# Shaping a minibinder against DsbA

The target is the thiol:disulfide interchange protein DsbA: MKSLLRSTVLLAVATGIAASPVQAGAATTHQPSREGSQSVRVDQLKPVRESARTEAVEFFWYDCGHSQQLEQPLQAWAEKHRSDVNLRRVPAIWPGSPEERTQRGHARLYYTLERLGLVERLQTSAFRAVHTDDKDLTAEDATTDWAVRQGVDERTFRDAYRSADVRRAVDDAAAMFVQNKINELPTVIVQGEERTTPTRAGGVSAMPDALDRLVEQDQQRHPRG

The starting design is an 83-residue minibinder: MKEVRIKSEEDIERAVDEIMEYLRANQDEEDLLQFLVEVRSKKSIQEFGVIELVLAMLKRVKGDREKVREALAEWFRRLLNAD

Folding the sequences together gives this model.
């Protein structure tokens, strides 16, 4: 292990305290719209009566190796928990960072897949295309060509890709990244409160067990009901 | 572990040099994860997401470390001048 500890302390300033994007409205379609207004109501610790399932939100990036390593275990975990956990994904966007444009392009791909109901089928393949195969999936034509090779209708994909809803979701993701103070990828947050990350869990492979503990803790504090 | 505050161009250059040296020493993703776990347990680093960003930038510029160094410096300048 190298002596990086002497040299890394300042990064807290670099990753989200000073770079606050103006908030974008929440247009993510598969949860109640409470993300942009958690501080408006003081009920954030009370269970949502209409939902029997605990919400887990993964912040990920298609070009993040640790995010890729987590994807299949996370899908298996979510399948194991389909009766009591709702898994939502938010693509990471660091506003102002050198990779912001790339991350926005990857986020647009993600929300297109989400809008089309294709995340469970294609998420692992999207990680492979971007991170393993180093494909540039930030432009419409290249991304559409990839989606067509995955069996997606071209017109259907382009319509979703160009939609105002996807554009809004991308802006919302950037705001959520800053609001939730994401400083490591992947990060999975349970009910907007407790979180796990590779460093908190002691490795990516330990994250599903960590999630089990966080879900159990949340359900004890906020009984379903 | 000593916190380094960025208040000037000289601080920016020093911070960028330290990040690039860290990544030079820890190129294997598994070694990187083990290192980050050790650092987290000592609570000496608060923000690790920059490493994933730098790895992605290195890939996009085919290992041209000077381009990554320049992009990091520009980013830190924007953060230094941000509201």
């Amino acid at each position: 292990m190298k002596s990086l500890l002497r040299s890394t302390v300042l990064l807290a300033v670099a990753t989200g305290i000073a770079a606050s994007p103006v908030q974008a409205g929440a247009a993510t379609t598969h949860q109640p719209s409470r993300e942009g207004s958690q501080s408006v109501r003081v009920d954030q610790l009370k269970p949502v009566r209409e939902s029997a399932r605990t919400e887990a939100v993964e912040f990920f990036w298609y070009d993040c190796g640790h995010s890729q390593q987590l994807e299949q275990p996370l899908q298996a975990w979510a399948e194991k928990h389909r009766s009591d956990v709702n898994l939502r994904r938010v693509p990471a966007i660091w506003p102002g960072s050198p990779e912001e444009r790339t991350q926005r392009g990857h986020a647009r791909l993600y929300y297109t897949l989400e809008r089309l109901g294709l995340v469970e089928r294609l998420q692992t393949s999207a990680f492979r295309a971007v991170h393993t195969d180093d494909k540039d999936l930030t432009a419409e034509d290249a991304t559409t060509d990839w989606a067509v090779r995955q069996g997606v209708d071209e017109r259907t994909f382009r319509d979703a890709y160009r939609s105002a809803d996807v554009r809004r979701a991308v802006d919302d993701a950037a705001a959520m990244f800053v609001q939730n103070k994401i400083n490591e990828l992947p990060t999975v947050i349970v009910q907007g409160e407790e979180r796990t990350t590779p460093t908190r869990a002691g490795g990516v492979s330990a994250m599903p067990d960590a999630l089990d503990r966080l879900v159990e803790q949340d359900q004890q504090r906020h009984p379903r009901g | 572990m000593k916190e380094v505050r960025i208040k000037s161009e000289e601080d920016i250059e020093r911070a960028v040099d330290e990040i690039m040296e860290y990544l030079r020493a820890n190129q294997d993703e598994e070694d990187l994860l083990q290192f980050l776990v050790e650092v987290r347990s000592k609570k000496s680093i608060q923000e690790f997401g920059v490493i994933e960003l730098v790895l992605a930038m290195l890939k996009r510029v085919k290992g041209d470390r000077e381009k990554v160094r320049e992009a990091l410096a520009e980013w830190f300048r924007r953060l230094l001048n941000a509201d």

The site combines the target's aromatic W61 and W94, acidic D63 and E99, the C64–H66 stretch, and loops carrying P98 and N183. All structures and binding changes here are computed predictions, not measurements. Mutations always refer to the binder, and each trial is built on and compared with the incumbent, the best design so far.

## Around target H66 and N183

Trial 1 places E29P in a loop of the starting design, which has no reliable docking position. With this mutation, binding would probably be unchanged, so it is set aside. P29 only grazes target H66, apparently too little to matter.

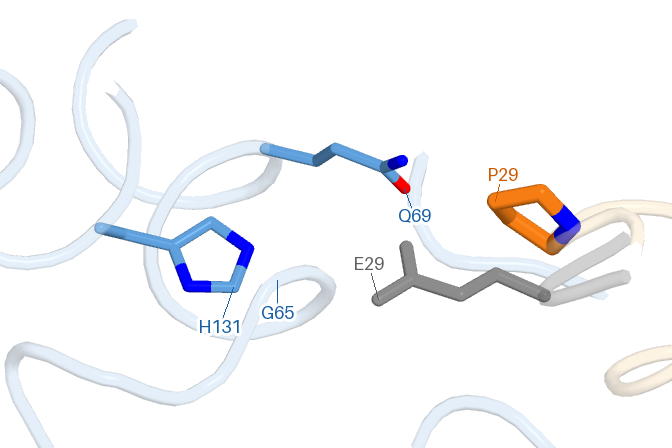
E29P near target G65, Q69 and H131, with the old side chain gray, the new one orange and target residues blue. Each close-up shows one of several predicted models, with close polar atoms joined by dashes; the text counts only contacts that most of the models share.

For trial 2, consider G49V in strand 3, where glycine has no established contacts. Predicted affinity rises, and the variant becomes the incumbent. V49 rests against target W94, N183 and L185, and its backbone hydrogen-bonds to that of N183. Valine favors extended strands, so it may steady this pairing while adding nonpolar surface.

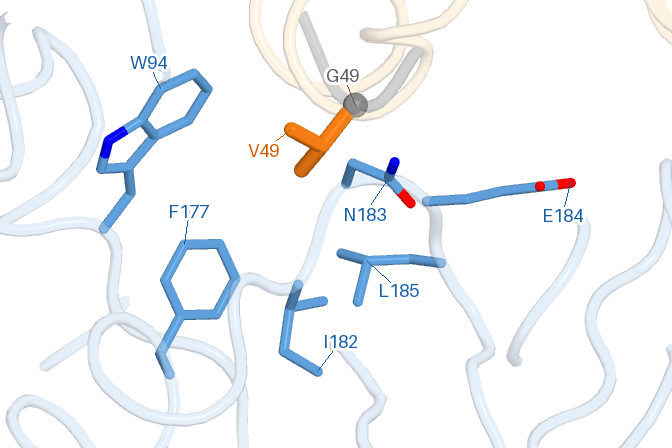
G49V among target W94, N183, E184 and L185.

## The margins and the target's N-terminal segment

Trial 3 assesses D31L, at a loop position with no consistent target partner. Predicted binding is weaker than the incumbent's, and the binder no longer docks reliably. Exposing a greasy side chain may be costly, but no direct contact explains the loss.

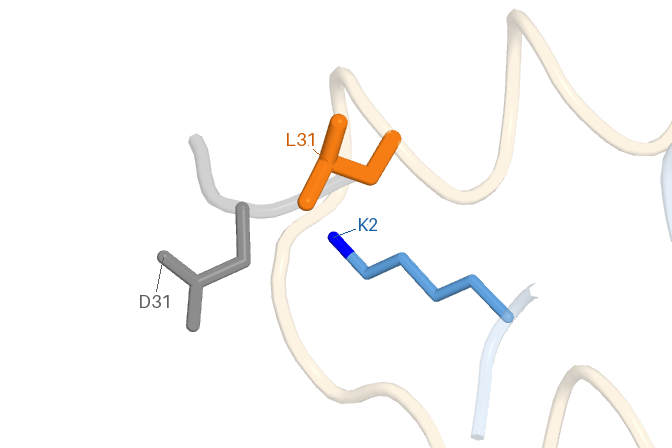
D31L overlaid on the earlier pose, near target K2.

Trial 4 makes I45M in strand 3, where isoleucine also lacks a lasting contact. This change would probably compromise binding. Docking becomes uncertain, perhaps because branched isoleucine supports the strand better than flexible methionine does.

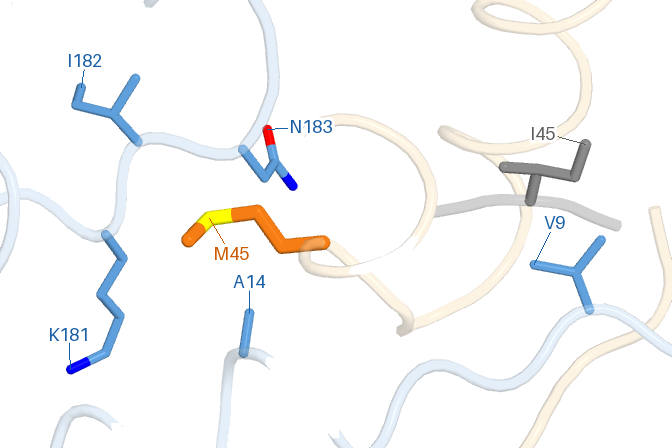
I45M overlaid on the earlier pose, near target V9, K181, I182 and N183.

In trial 5, take Q34E, at a loop residue with no regular hold on the target. Predicted affinity is neither raised nor lowered, and the incumbent stays. E34 finds no steady partner either. The binder shifts, parting its Y22 from target L5 and its V37 from target G202, which suggests those contacts are dispensable.

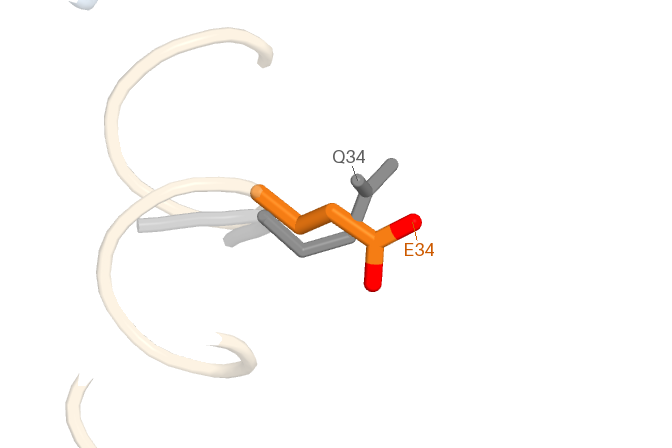
Q34E, with no target residue close enough to draw.

Trial 6 examines Y22F/F35Q/E52F. Binder Y22 in helix 1 and F35 in strand 2 lie against target L5, while E52 in helix 2 meets target C64 and hydrogen-bonds to H66. Modelled binding is far weaker, with no dependable placement. Losing the polar group at 52 or the hydrophobic ring at 35 could be responsible, but the effects cannot be separated.

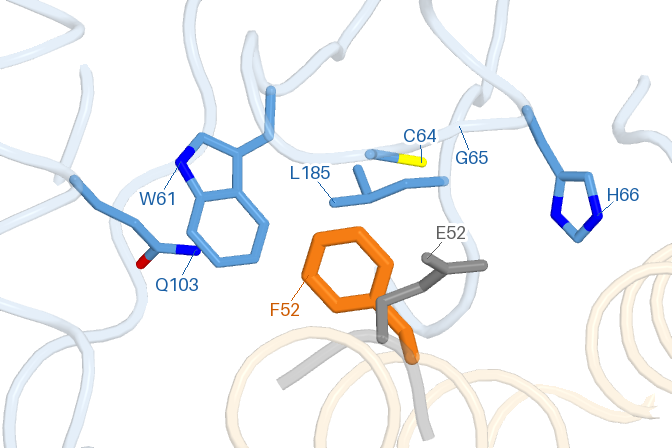
E52F overlaid on the earlier pose, near target W61, C64, G65 and H66.

Trial 7 introduces E3L in strand 1, where glutamate leans on target L10. Binding would probably stay about the same, so the mutation is not kept. L3 brushes target L11, while binder V37 leaves target G202 and binder E52 loses its hydrogen bond to target H66. That bond seems unessential in this arrangement.

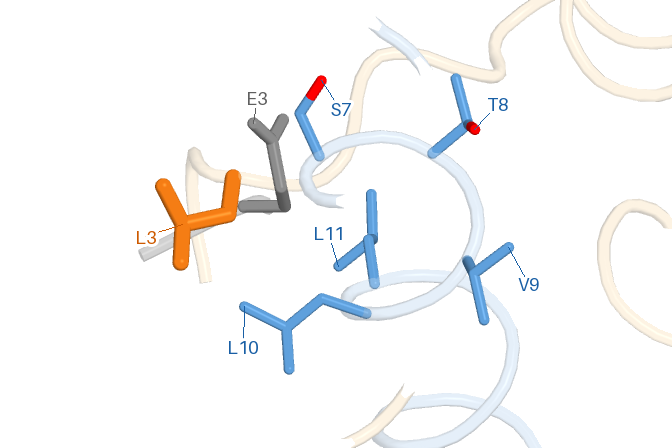
E3L beside target residues S7 through L11.

For trial 8, consider R40Y/S44Y/R78A. Binder R40 in strand 2 forms a salt bridge with target E184, hydrogen-bonds to T199, and lies against both T199 and the like-charged R200. Binder S44, in a loop, skims target L5, R6 and S7, and binder R78 in helix 3 skims target G96. Predicted affinity drops sharply, and no clear docking remains. R40 has the most interactions to lose, making it a plausible but unproven cause.

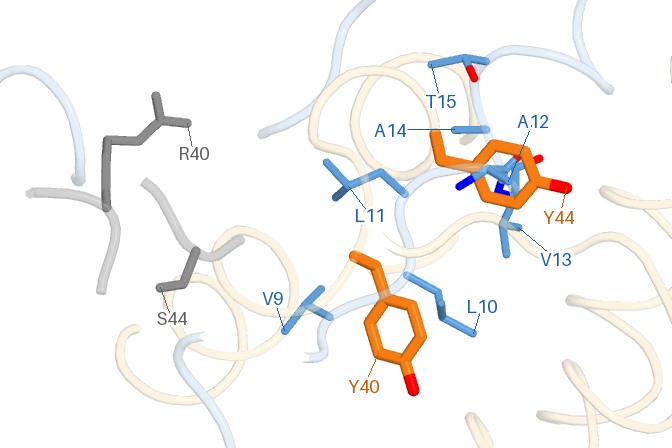
R40Y and S44Y overlaid on the earlier pose, beside target V9 through T15.

## Target C64–H66 and W94

Trial 9 assesses D31L/Q34E/E52Q. Binder D31 and Q34 have no stable partners, while E52 sits against target C64 and hydrogen-bonds to H66. Predicted binding is far stronger, and all three mutations enter the incumbent.

Q52 now nestles against target C64 and H66 and hydrogen-bonds to the G65 backbone. The binder shifts, bringing its F48 onto target W94 and N183, while its Y22, V37 and R40 give up packing against target L5, G202 and T199, respectively. Binder L31 has no steady contact, and E34 lies near the like-charged target E184.

Glutamine can donate a hydrogen bond to a backbone carbonyl, which charged glutamate cannot, so E52Q is an attractive explanation. It is never tested alone, however. D31L by itself is predicted to hurt and Q34E to do little, so the gain may depend on the combination.

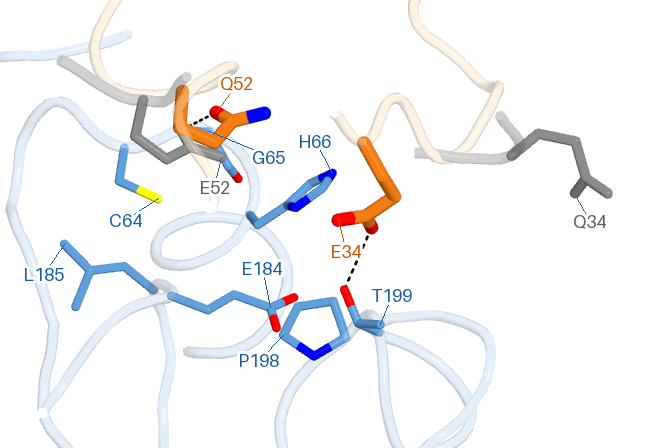
E52Q and Q34E with target C64, G65, H66, E184 and T199.

Trial 10 makes L33V/F48M/V61A. Binder F48 in strand 3 contacts target W94 and N183, whereas binder L33 in a loop and V61 in helix 2 have no persistent partners. Together these mutations would probably improve binding, and they are carried forward. M48 stays on target W94. As the pose adjusts, binder A71 reaches target P98 and binder L53 leaves W94. Flexible methionine and the smaller side chains may let the binder settle differently, though none can be credited individually.

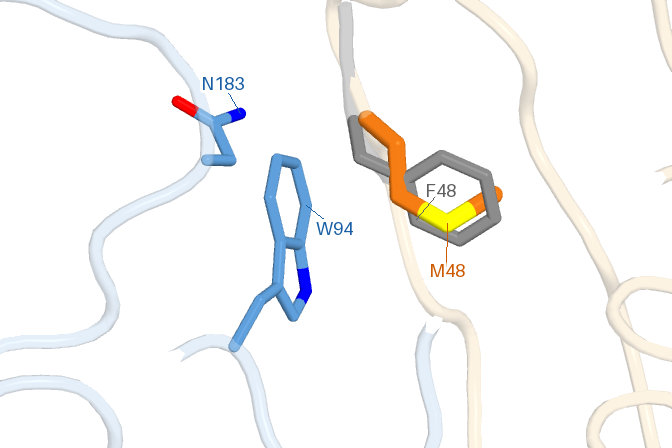
F48M beside target W94 and N183.

In trial 11, consider E29N/V50I/L80V, which alters two loop residues and one in helix 3, none regularly touching the target. Predicted affinity is greatly lowered. The binder adopts a different pose, with I50 against target L11 and W94, while binder N29 and V80 remain unengaged. The new contacts do not explain the loss, which may reflect disruption of the previous arrangement.

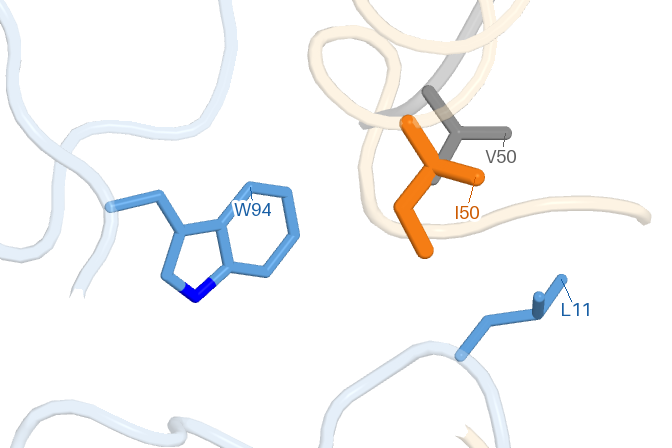
V50I near target L11 and W94, with the old binder overlaid on the new pose.

Trial 12 examines E30P, at another loop position without a steady partner. Modelled binding is on par with the incumbent's, and the mutation is left behind. P30 makes no lasting contact, but neighboring L31 now meets target G65 and H66 and hydrogen-bonds to H66 through its backbone. Binder Q52 loses its bond to the H66 backbone, so gain and loss may cancel.

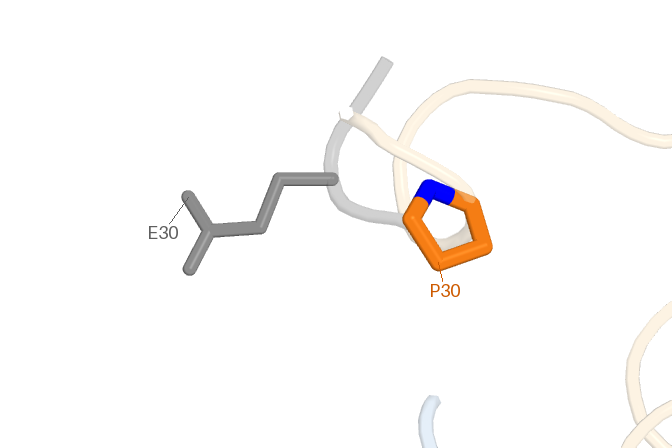
E30P, with the old binder overlaid on the new pose and no target residue close enough to draw.

Trial 13 combines D28K/E30P/V50I, all at loop positions lacking stable contacts. Binding would probably be unaffected, and the incumbent remains. K28 and P30 find no regular partners, and I50 just brushes target W94. Binder L31 again engages target G65 and H66 as binder Q52 loses its H66 backbone bond, and binder E34 also reaches H66. V50I is tolerated in this company, so it cannot simply be blamed for trial 11.

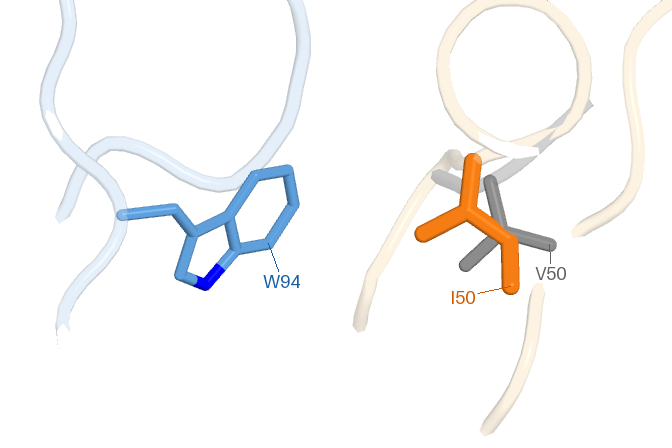
V50I beside target W94.

## The acidic patch at target D63 and E99

For trial 14, take E34K/M48L/R60Y. Binder E34 rests on target T199, and binder M48 on target W94. Binder R60 in helix 2 forms salt bridges with target D63 and E99 and lies against T102. Predicted affinity falls steeply, and docking becomes unreliable. Tyrosine cannot replace arginine's charge between the acids, a likely cost, although the other mutations may contribute.

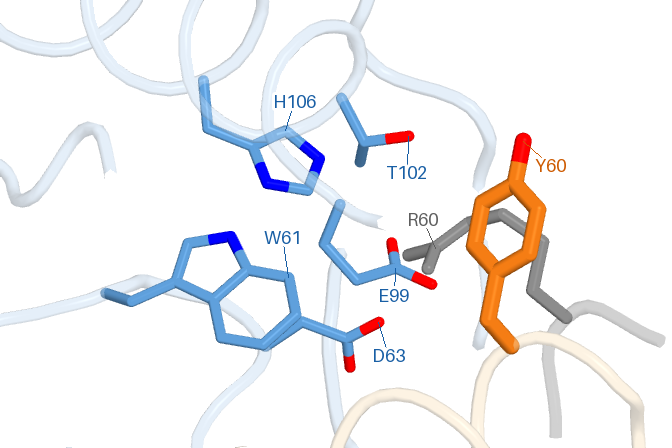
R60Y overlaid on the earlier pose, near target D63, E99 and T102.

Trial 15 assesses M48K/M57L/R60Q. Binder M48 touches target W94, binder M57 in helix 2 covers target P98 and E99, and R60 bridges the acids. Computed binding is far weaker than the incumbent's. L57 preserves its contacts, but K48 only grazes target N183, and Q60 offers a hydrogen bond to E99 in place of the salt bridges. The pose shifts: binder L53 regains target W94, while binder E34 and A56 leave target T199 and D63. Lost charge pairing and lost nonpolar packing at 48 could both matter.

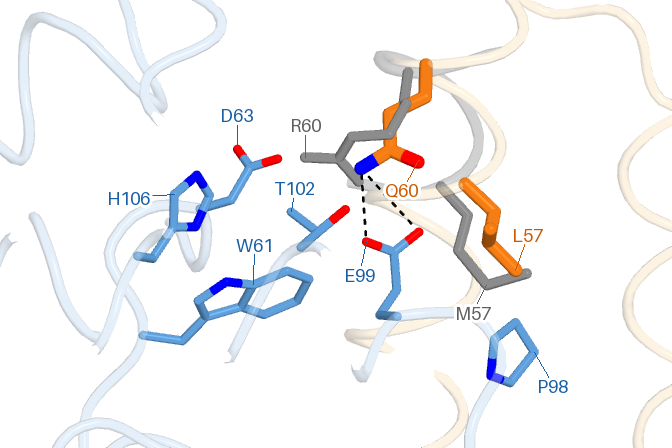
R60Q and M57L with target D63, P98, E99 and T102.

Trial 16 makes Q52D/R60F/R78Q. Binder Q52 fits against target C64 and H66, hydrogen-bonding to G65 and H66. Binder R60 pairs with the acids, and binder R78 hydrogen-bonds to the target G96 backbone. These mutations would probably compromise binding severely. No trustworthy pose emerges. Aspartate lacks glutamine's reach and donor group, and both arginine charges disappear, so several losses may add up.

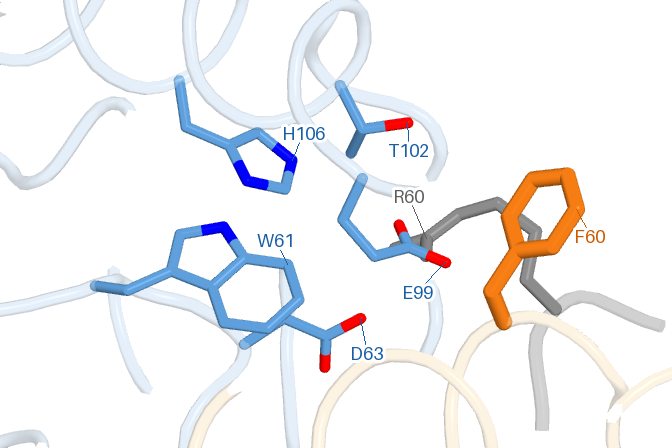
R60F overlaid on the earlier pose, near target W61, D63, E99 and T102.

## The assembled interface

The best design comes from trial 10 and carries D31L/L33V/Q34E/F48M/G49V/E52Q/V61A. It has a confidently modelled interface and is predicted to bind far better than the start.

Its sequence is: MKEVRIKSEEDIERAVDEIMEYLRANQDEELLVEFLVEVRSKKSIQEMVVIQLVLAMLKRAKGDREKVREALAEWFRRLLNAD

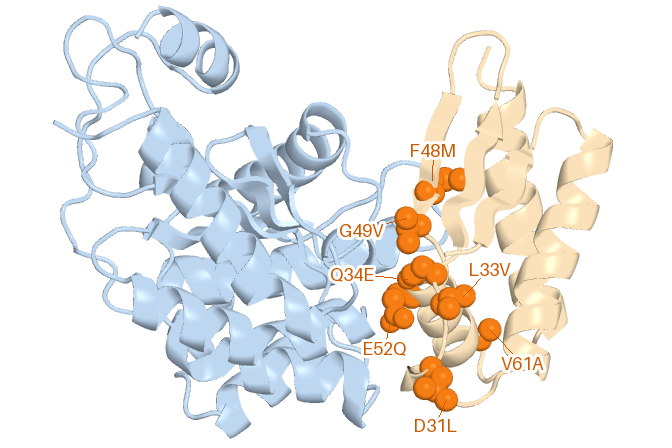
The final complex, with the target pale blue, the binder pale orange and side chains that differ from the start as orange spheres.

Against this target, the predictions favor nonpolar side chains in binder strand 3. Valine at 49, the only mutation to help on its own, pairs its backbone with target N183, and methionine at 48 covers target W94.

In helix 2, they favor a neutral amide at 52 for the target's C64–H66 stretch, and positive charge facing the acids: binder R60 reaches target D63 and E99, and binder K59 reaches target D63 and D134. Nonpolar binder L53, A56 and M57, with A71 and W75 in helix 3, cover the surface around target W61, W94 and P98. Support for K59 and most of these nonpolar residues comes from the modelled structure alone.

The predictions argue against giving up R60, since every variant replacing it fares far worse, though always alongside other mutations. With the same caveat, they discourage lysine at 48 and aspartate or phenylalanine at 52. Prolines at loop positions 29 and 30 bring no predicted gain, and even residues that do not touch the target deserve care, because changing them can unsettle the whole pose.